# Mutating a minibinder against a Bacteroidaceae glycosyl transferase

The starting design is a 92-residue minibinder that rests its third and fourth helices, and the loop between them, on a glycosyl transferase family 28 C-terminal domain-containing protein from Bacteroidaceae. All structures and outcomes here are model predictions, untested by experiment.

Target sequence: MIFVTVGTQPNGFLRCLKEVENLIDTYGITEEVVAQIGYTNFLTDKFTTIPFTGENEFKEYIKKASVIITHAGSGAIFSSIKLGKRIIAMARLHDFNEMADNHQTELVKKLSDGGYIIDGTYSLVDAWPKLEKFVPRANDFQCDIVPVLDKYMSDLMK

Starting design: GLEEIKERLHEAVEEAIKKGDKEKIKEILKEVVDEIVEESGIKDEKTKRKLKKLSLRWLFDFVEDDPNNYELLTLSFDILLEVIEKVAKRLA

Co-folded model of the target and the binder:
Amino acid sequence: MIFVTVGTQPNGFLRCLKEVENLIDTYGITEEVVAQIGYTNFLTDKFTTIPFTGENEFKEYIKKASVIITHAGSGAIFSSIKLGKRIIAMARLHDFNEMADNHQTELVKKLSDGGYIIDGTYSLVDAWPKLEKFVPRANDFQCDIVPVLDKYMSDLMK
Amino acid sequence: GLEEIKERLHEAVEEAIKKGDKEKIKEILKEVVDEIVEESGIKDEKTKRKLKKLSLRWLFDFVEDDPNNYELLTLSFDILLEVIEKVAKRLA
């Protein structure tokens, strides 16, 4: 199954869910899609939506998933990487009133450049074909990811 | 010390999930970041203030954006705090 999570920010993440609909239509996806939508005001007949999950339920969805599509929440990203999942991440954007600035785009770019995720910030349709060649990175996640995040924070410090 | 504060953070995460109150988590994150930066050996006060500000923005975005999930929050905080510690030591 494909697991989608947009987090729990009060303003939701409508663009992500609309992009999932577009993704399904474009590629004719028949695999089950389950989306945790939080506070997002969204209705669809194309996939299953759940507003929130319990602690164990969320972990089980990540374990079951063949592909994770996620907002740029560190928890969802890190858990998915640790379990060796193929991940497409979408950063929130200022121009869509999703966040005060675009700082998530830099984090998603750093993780994508490091080979940990696929950057789907601007288009899930463009990101989807990249799954074919994506190889989930090492099971020693904490040792491997910390240098990438170190460089991210160091670049912000200039 | 820092391990004690991290244990308090994990306890606060558990309480926040039960009560839906994320402000306790943010208070403890401020304490953890203050401890990391102040004990790092960084001399320049402007550098310390900048690192604290960027670290807290990063941590607070995570608190606001992720589901209330104990394992996810604690894993993420452990990783992010390790990064902040490494950056702080390098800037010293």
């Amino acid at each position: 199954m494909i697991f989608v999570t947009v987090g729990t920010q009060p303003n939701g993440f409508l663009r992500c869910l609309k992009e999932v609909e577009n993704l399904i239509d474009t590629y004719g996806i028949t695999e089950e899609v389950v989306a945790q939508i939080g506070y997002t005001n969204f209705l669809t007949d194309k996939f299953t939506t759940i507003p929130f999950t319990g602690e164990n339920e969320f972990k089980e969805y990540i374990k079951k998933a063949s592909v994770i599509i996620t907002h740029a929440g560190s928890g969802a990203i890190f858990s998915s990487i640790k379990l060796g999942k193929r991940i497409i991440a979408m950063a929130r954007l200022h121009d869509f009133n999703e966040m005060a600035d675009n700082h998530q785009t830099e984090l998603v770019k750093k993780l994508s450049d490091g080979g940990y995720i696929i950057d789907g910030t601007y288009s899930l349709v463009d990101a989807w074909p990249k799954l074919e060649k994506f190889v989930p990175r090492a099971n020693d996640f904490q040792c491997d990811i910390v240098p990438v995040l170190d460089k991210y924070m160091s670049d912000l410090m200039k | 010390g820092l391990e004690e504060i991290k244990e308090r953070l994990h306890e606060a995460v558990e309480e926040a999930i039960k009560k839906g109150d994320k402000e306790k988590i943010k208070e403890i994150l401020k304490e953890v970041v203050d401890e990391i930066v102040e004990e790092s050996g960084i001399k320049d006060e402007k550098t310390k203030r900048k690192l604290k500000k960027l670290s807290l923005r990063w941590l607070f975005d995570f608190v606001e954006d992720d589901p209330n999930n104990y394992e996810l929050l604690t894993l993420s905080f452990d990783i992010l705090l390790e990064v902040i510690e490494k950056v702080a030591k390098r800037l010293a």

The binder's L51, L54, W58 and V83 cover a hydrophobic target helix running through L149 to M157. Its connecting loop lies near target T8 and F58, while helix 4 crosses target F78. Each mutant is compared with the reference, the best design so far.

## L to E at position 54, D to E at position 66

What do glutamates in helix 3 and the loop do?

Result: Predicted affinity is about the same, so the start remains the reference. Binder L54 packed against target L156 and M157, and D66 hydrogen-bonded to target T8 and G75. Both glutamates only graze the target, and the contacts don't explain why this is tolerated.

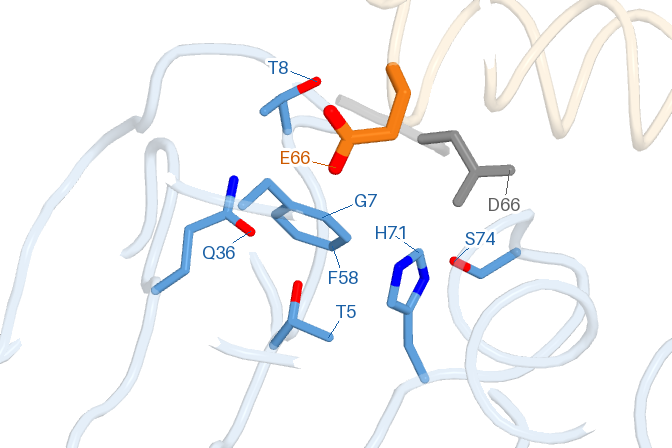
D to E at position 66 near target T8, Q36 and F58, with the old side chain gray, the new one orange and target residues blue. Each close-up shows one of several predicted models, with close polar atoms joined by dashes; the text counts only contacts that most of the models share.

## R to K at position 57, L to Y at position 75

How do lysine in helix 3 and tyrosine in helix 4 fare?

Result: The modelled interface holds level, and neither is kept. Lysine preserves arginine's salt bridge to target D101. Tyrosine packs against target F78, K82 and F141, where leucine made little contact, but the pair brings no net gain.

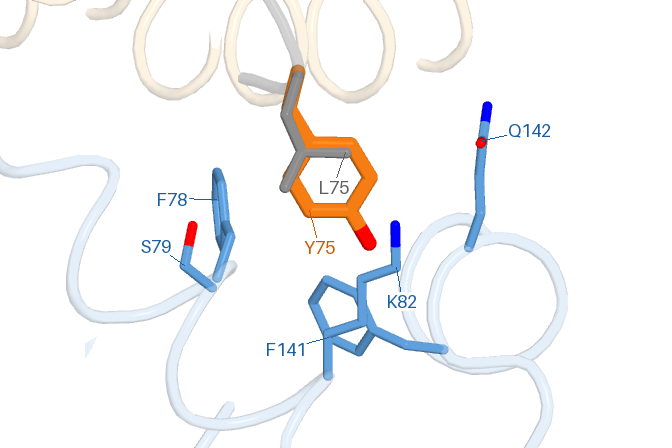
L to Y at position 75, with target F78, K82 and F141.

## L to N at position 72, L to F at position 75

What if two helix 4 leucines become asparagine and phenylalanine?

Result: The modelled interface improves, making this the reference. Asparagine trades packing on target F58, G75 and S79 for a hydrogen bond to S79. Phenylalanine reaches target F78, K82 and F141, much as tyrosine did. Either mutation, or both, could be responsible.

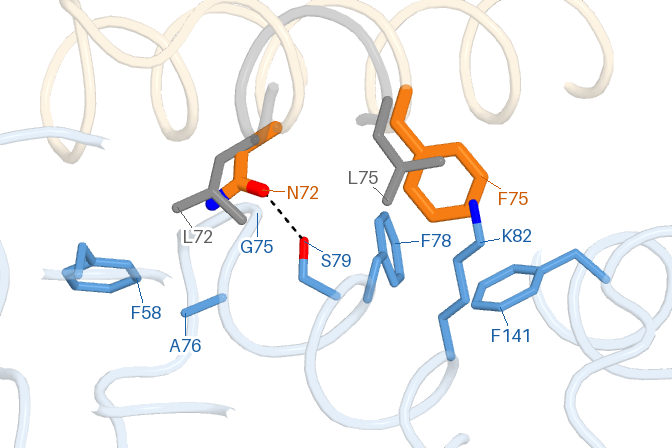
L to N at position 72 and L to F at position 75, with target F78, S79, K82 and F141.

## K to E at position 50, D to E at position 66

What follows from reversing a helix 3 charge and lengthening a loop acid?

Result: Predicted affinity is lower, and both are dropped. Binder K50 hydrogen-bonded to the backbone of target L156, which a glutamate side chain cannot do at a carbonyl. That loss may outweigh binder E66's new packing on target F58.

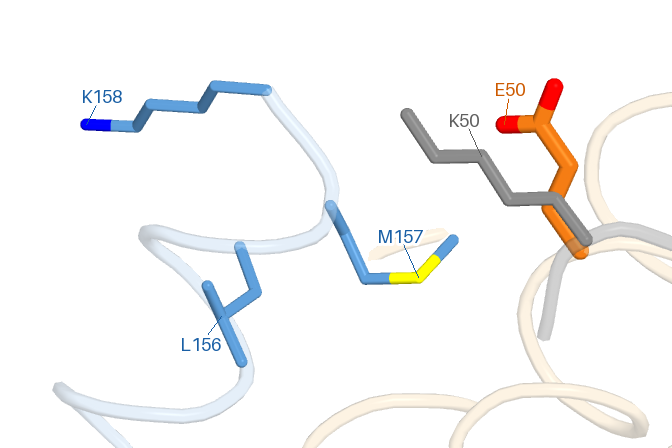
K to E at position 50, with target L156, M157 and K158.

## L to E at position 51

How does an acid fare at this helix 3 position?

Result: The modelled interface deteriorates sharply, so leucine stays. It lay against target M153 and M157, whereas glutamate touches only M157. A charge is probably costly beside these greasy side chains.

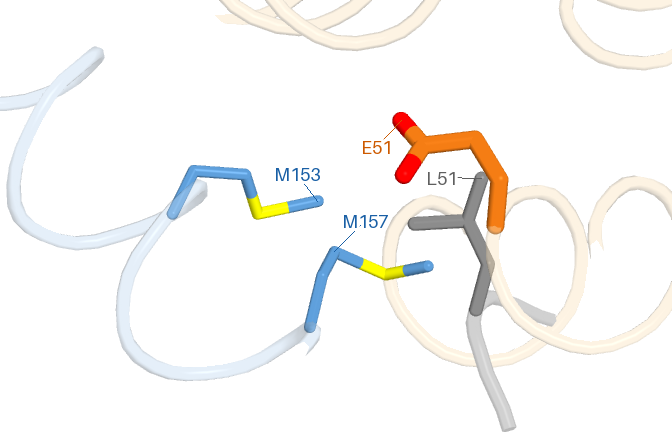
L to E at position 51, with target M153 and M157.

## F to Y at position 62

What does adding a hydroxyl in helix 3 do?

Result: Predicted affinity is higher, and this mutant becomes the reference. Tyrosine keeps phenylalanine's packing on target S74, G75 and F78 and adds G73, while binder W58 gains target L107. No new hydrogen bond appears, suggesting a snugger fit against this glycine-rich loop.

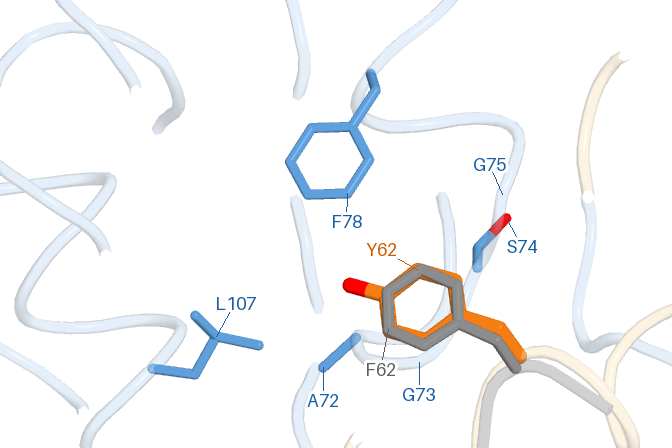
F to Y at position 62, with target G73, S74, G75 and F78.

## R to N at position 57, E to D at position 71, E to M at position 82

How do these mutations across both helices combine?

Result: Predicted affinity is much lower, and the reference stands. Asparagine loses arginine's hold on target D101 and H103, the likeliest cause. Aspartate retains the salt bridge to target K59, and methionine, like the glutamate before it, only brushes target V146.

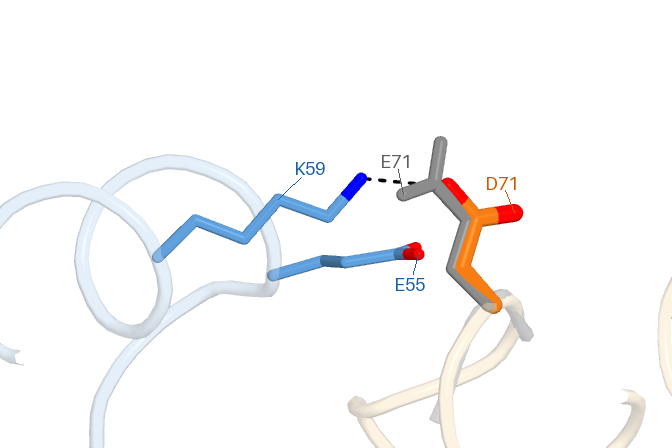
E to D at position 71, with target E55 and K59.

## R to Y at position 57, E to K at position 71

What about an aromatic in helix 3 and a charge reversal in helix 4?

Result: The modelled interface deteriorates badly; neither is kept. Tyrosine still touches target H103, but the salt bridge to D101 goes. Lysine puts a like charge beside target K59, formerly glutamate's partner. Both lost pairings plausibly contribute.

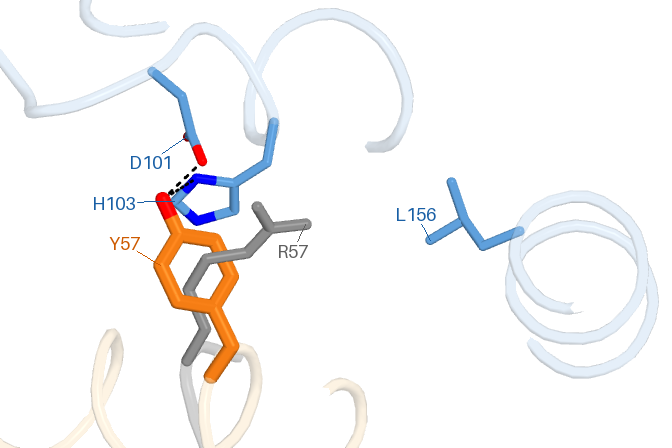
R to Y at position 57, with target D101 and H103.

## E to L at position 64, N to M at position 72

What happens when polar residues flanking the loop turn hydrophobic?

Result: The reference stays, as predicted affinity is lower. Leucine loses glutamate's packing on target Q9 and the backbone hydrogen bond to T8. Methionine packs on target F58, G75 and A76 but gives up asparagine's bond to S79. The extra packing apparently fails to compensate.

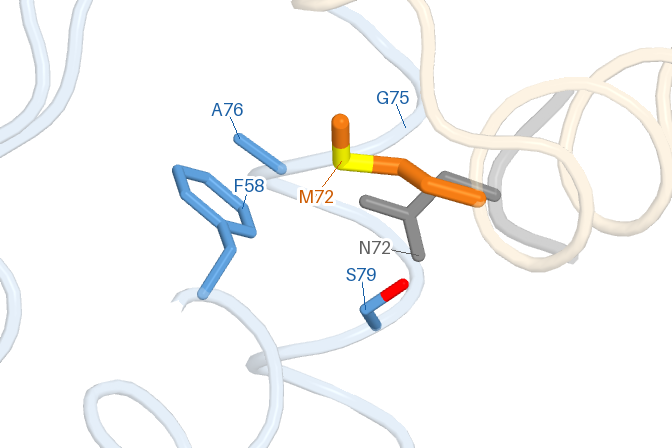
N to M at position 72, with target F58, G75, A76 and S79.

## P to H at position 67

What does replacing the loop's proline do?

Result: The modelled interface deteriorates, so proline remains. It only skimmed target T8, and histidine now packs on target F58. However, binder D65 loses a backbone hydrogen bond to target T8, perhaps because this loop shifts without proline's rigidity.

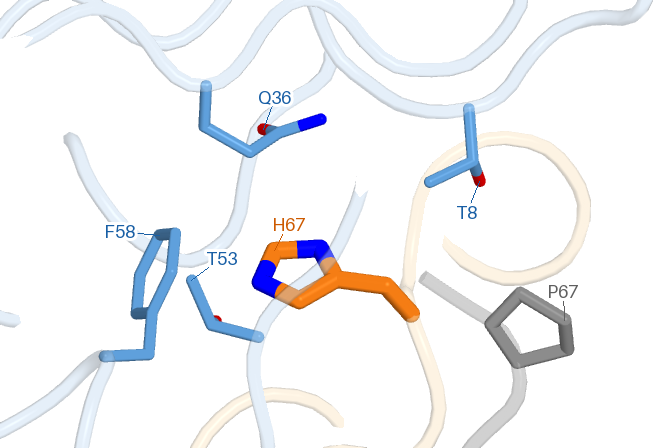
P to H at position 67, with target T8 and F58 and the old binder overlaid on the new pose.

## R to Y at position 57, E to M at position 71, F to M at position 75

How do a tyrosine and two methionines fare?

Result: Predicted affinity is far lower, and all are discarded. Tyrosine offers target D101 a hydrogen bond in place of a salt bridge. Binder M71 touches target K59 without pairing charges, and binder M75 loses the ring's contact with target F141. Their shares cannot be separated.

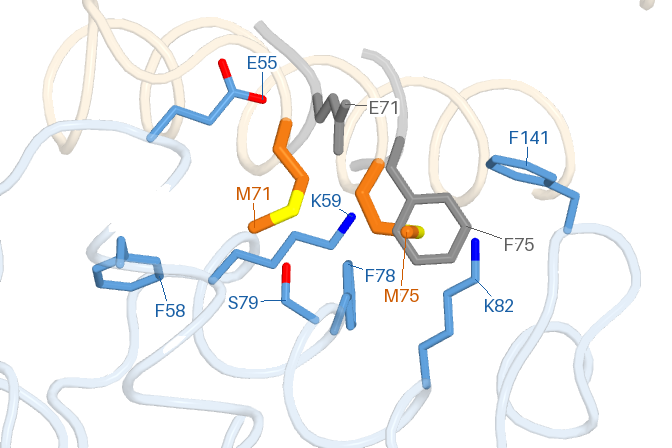
F to M at position 75 and E to M at position 71, with target E55, K59, F78 and F141.

## K to M at position 50

What if this helix 3 side chain stays long but loses its charge?

Result: The modelled interface deteriorates greatly, so lysine stays. Methionine still packs on target M157 but loses the hydrogen bonds to the backbone of L156, M157 and K158. Lysine's amino group probably caps the end of that target helix, which neither methionine nor glutamate can do.

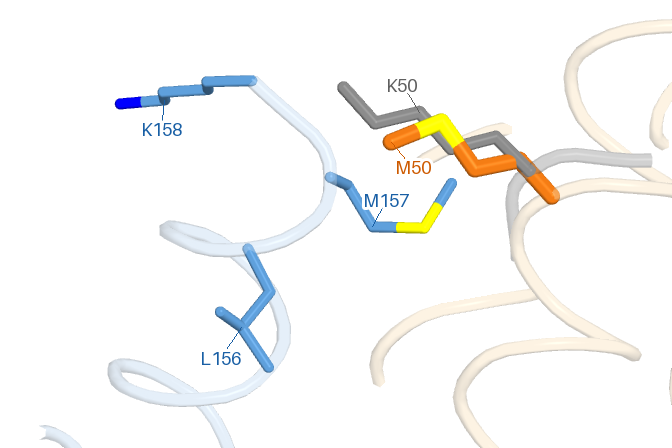
K to M at position 50, with target L156, M157 and K158.

## L to E at position 54

How does this helix 3 glutamate fare on its own?

Result: Predicted affinity is much lower, and leucine is retained. Its packing on target M153 and L156 dwindles to a graze with glutamate. This reference seems to need a hydrophobic residue here, though the mutation was tolerated in the starting design alongside E66, so context appears to matter.

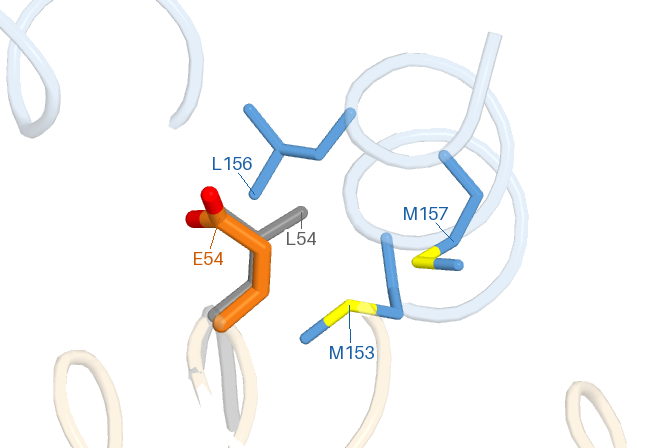
L to E at position 54, with target M153, L156 and M157.

## R to N at position 57, D to G at position 61, S to M at position 76

What comes of shrinking two helix 3 residues and enlarging one in helix 4?

Result: The modelled interface deteriorates steeply, leaving the reference in place. Asparagine loses the salt bridge to target D101, and glycine loses aspartate's hydrogen bonds to target H103 and Q104. Methionine adds target S74 to serine's contact with F78, seemingly too little to offset those polar losses.

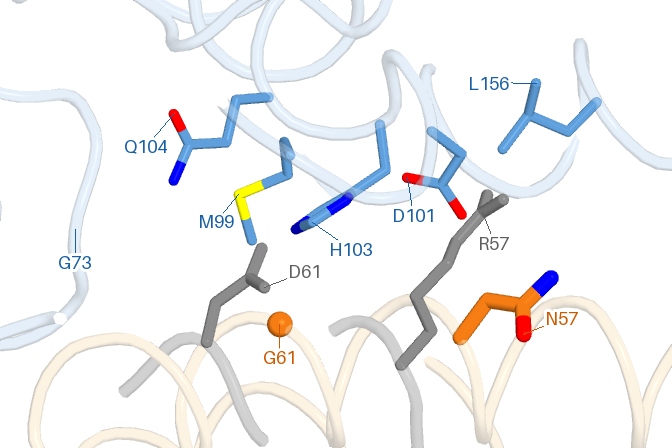
D to G at position 61 and R to N at position 57, with target D101, H103 and Q104.

## D to L at position 65, N to D at position 69

What if helix 3 loses an acid and the loop gains one?

Result: Predicted affinity is far lower, and both are rejected. The mutant cannot be placed reliably, so its contacts are unknown. Binder D65 had hydrogen-bonded to target T8, H71 and G75, and N69 lay against target E55. Lost polar bonds or repulsion from E55 could be responsible.

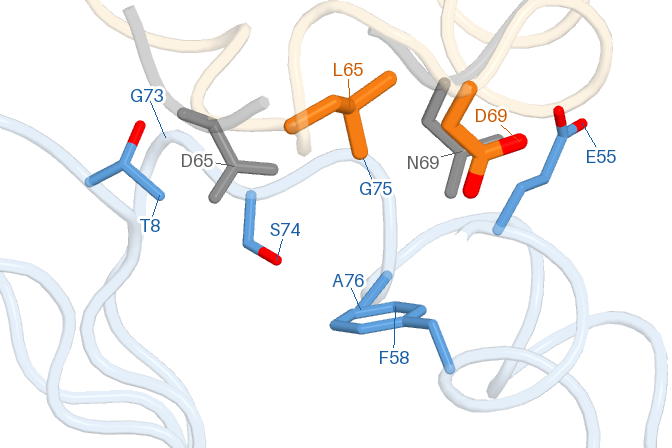
D to L at position 65 and N to D at position 69, overlaid on the earlier design's pose, with target T8, E55 and G75.

## Y to H at position 70, V to Q at position 87, R to K at position 90

How does helix 4 respond to these mutations?

Result: The modelled interface deteriorates, and none is kept. Histidine, like tyrosine, scarcely meets target E55. Glutamine adds hydrogen bonds to target D150 and S154, where valine only packed. Lysine keeps arginine's salt bridge to D150 but loses its bond to S154. These contacts don't clearly explain the decline.

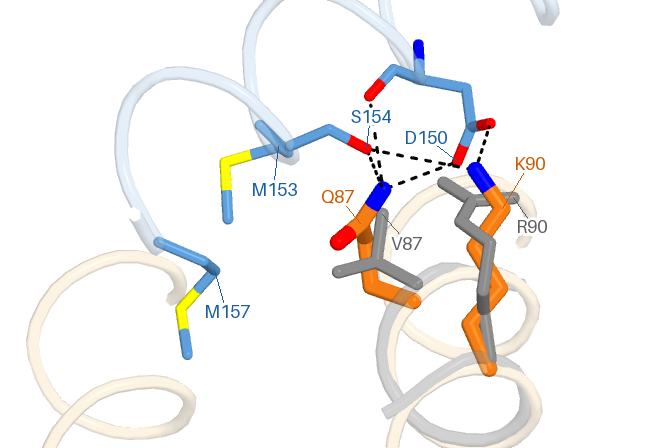
V to Q at position 87 and R to K at position 90, with target D150, M153 and S154.

## P to H at position 67, N to F at position 69, L to M at position 80

What do two loop aromatics and a helix 4 methionine do?

Result: Predicted affinity is higher, giving a new reference. Histidine packs on target T8, Q36 and F58 and hydrogen-bonds to the T53 backbone. Phenylalanine extends asparagine's contact with target E55 to G54 and F58, while methionine, like leucine, rests on target F78. Histidine alone was unfavorable, so it may depend on its companions.

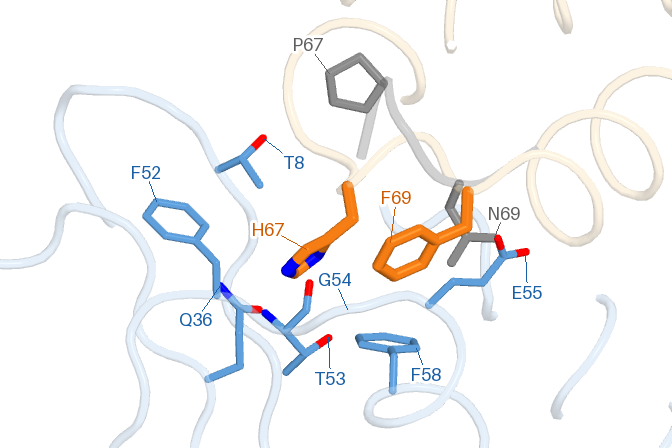
P to H at position 67 and N to F at position 69, with target T8, Q36, T53, E55 and F58 and the old binder overlaid on the new pose.

## The final design

That last mutant is the best overall, carrying Y62, H67, F69, N72, F75 and M80. Its interface is confidently modelled, and its predicted affinity is much higher than the start's.

Final sequence: GLEEIKERLHEAVEEAIKKGDKEKIKEILKEVVDEIVEESGIKDEKTKRKLKKLSLRWLFDYVEDDHNFYENLTFSFDIMLEVIEKVAKRLA

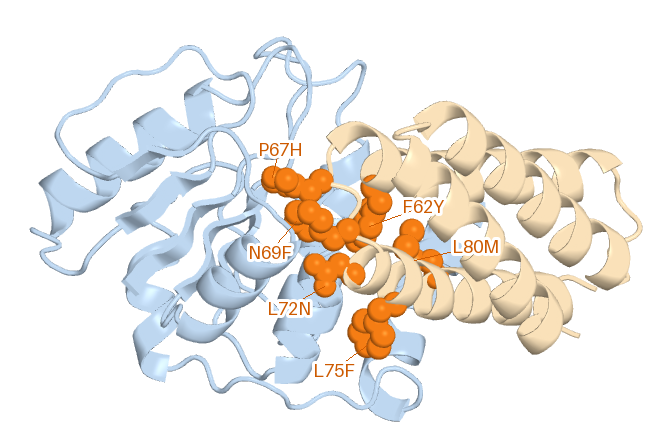
The final complex, with the target pale blue, the binder pale orange and side chains that differ from the start as orange spheres.

## What this target wants

The predictions favor hydrophobic binder residues at 51 and 54, alongside W58, against the target helix bearing M153 and M157, with lysine at 50 capping its end. They favor tyrosine at 62 against the target's glycine-rich loop. Supported only in combination are N72 with F75, near target S79 and F78, and H67 with F69 and M80, the loop pair meeting target F58.

Among polar positions, the predictions favor a positive residue at 57 near target D101 and H103, although the final model lacks that salt bridge. They also favor aspartates at 61 and 65, facing target H103 and H71, and an acid at 71 beside target K59. All these preferences rest on combined mutants.

In these models, the things to avoid are acids on the hydrophobic patch, stripping polar anchors, and assuming that extra contacts make a better interface.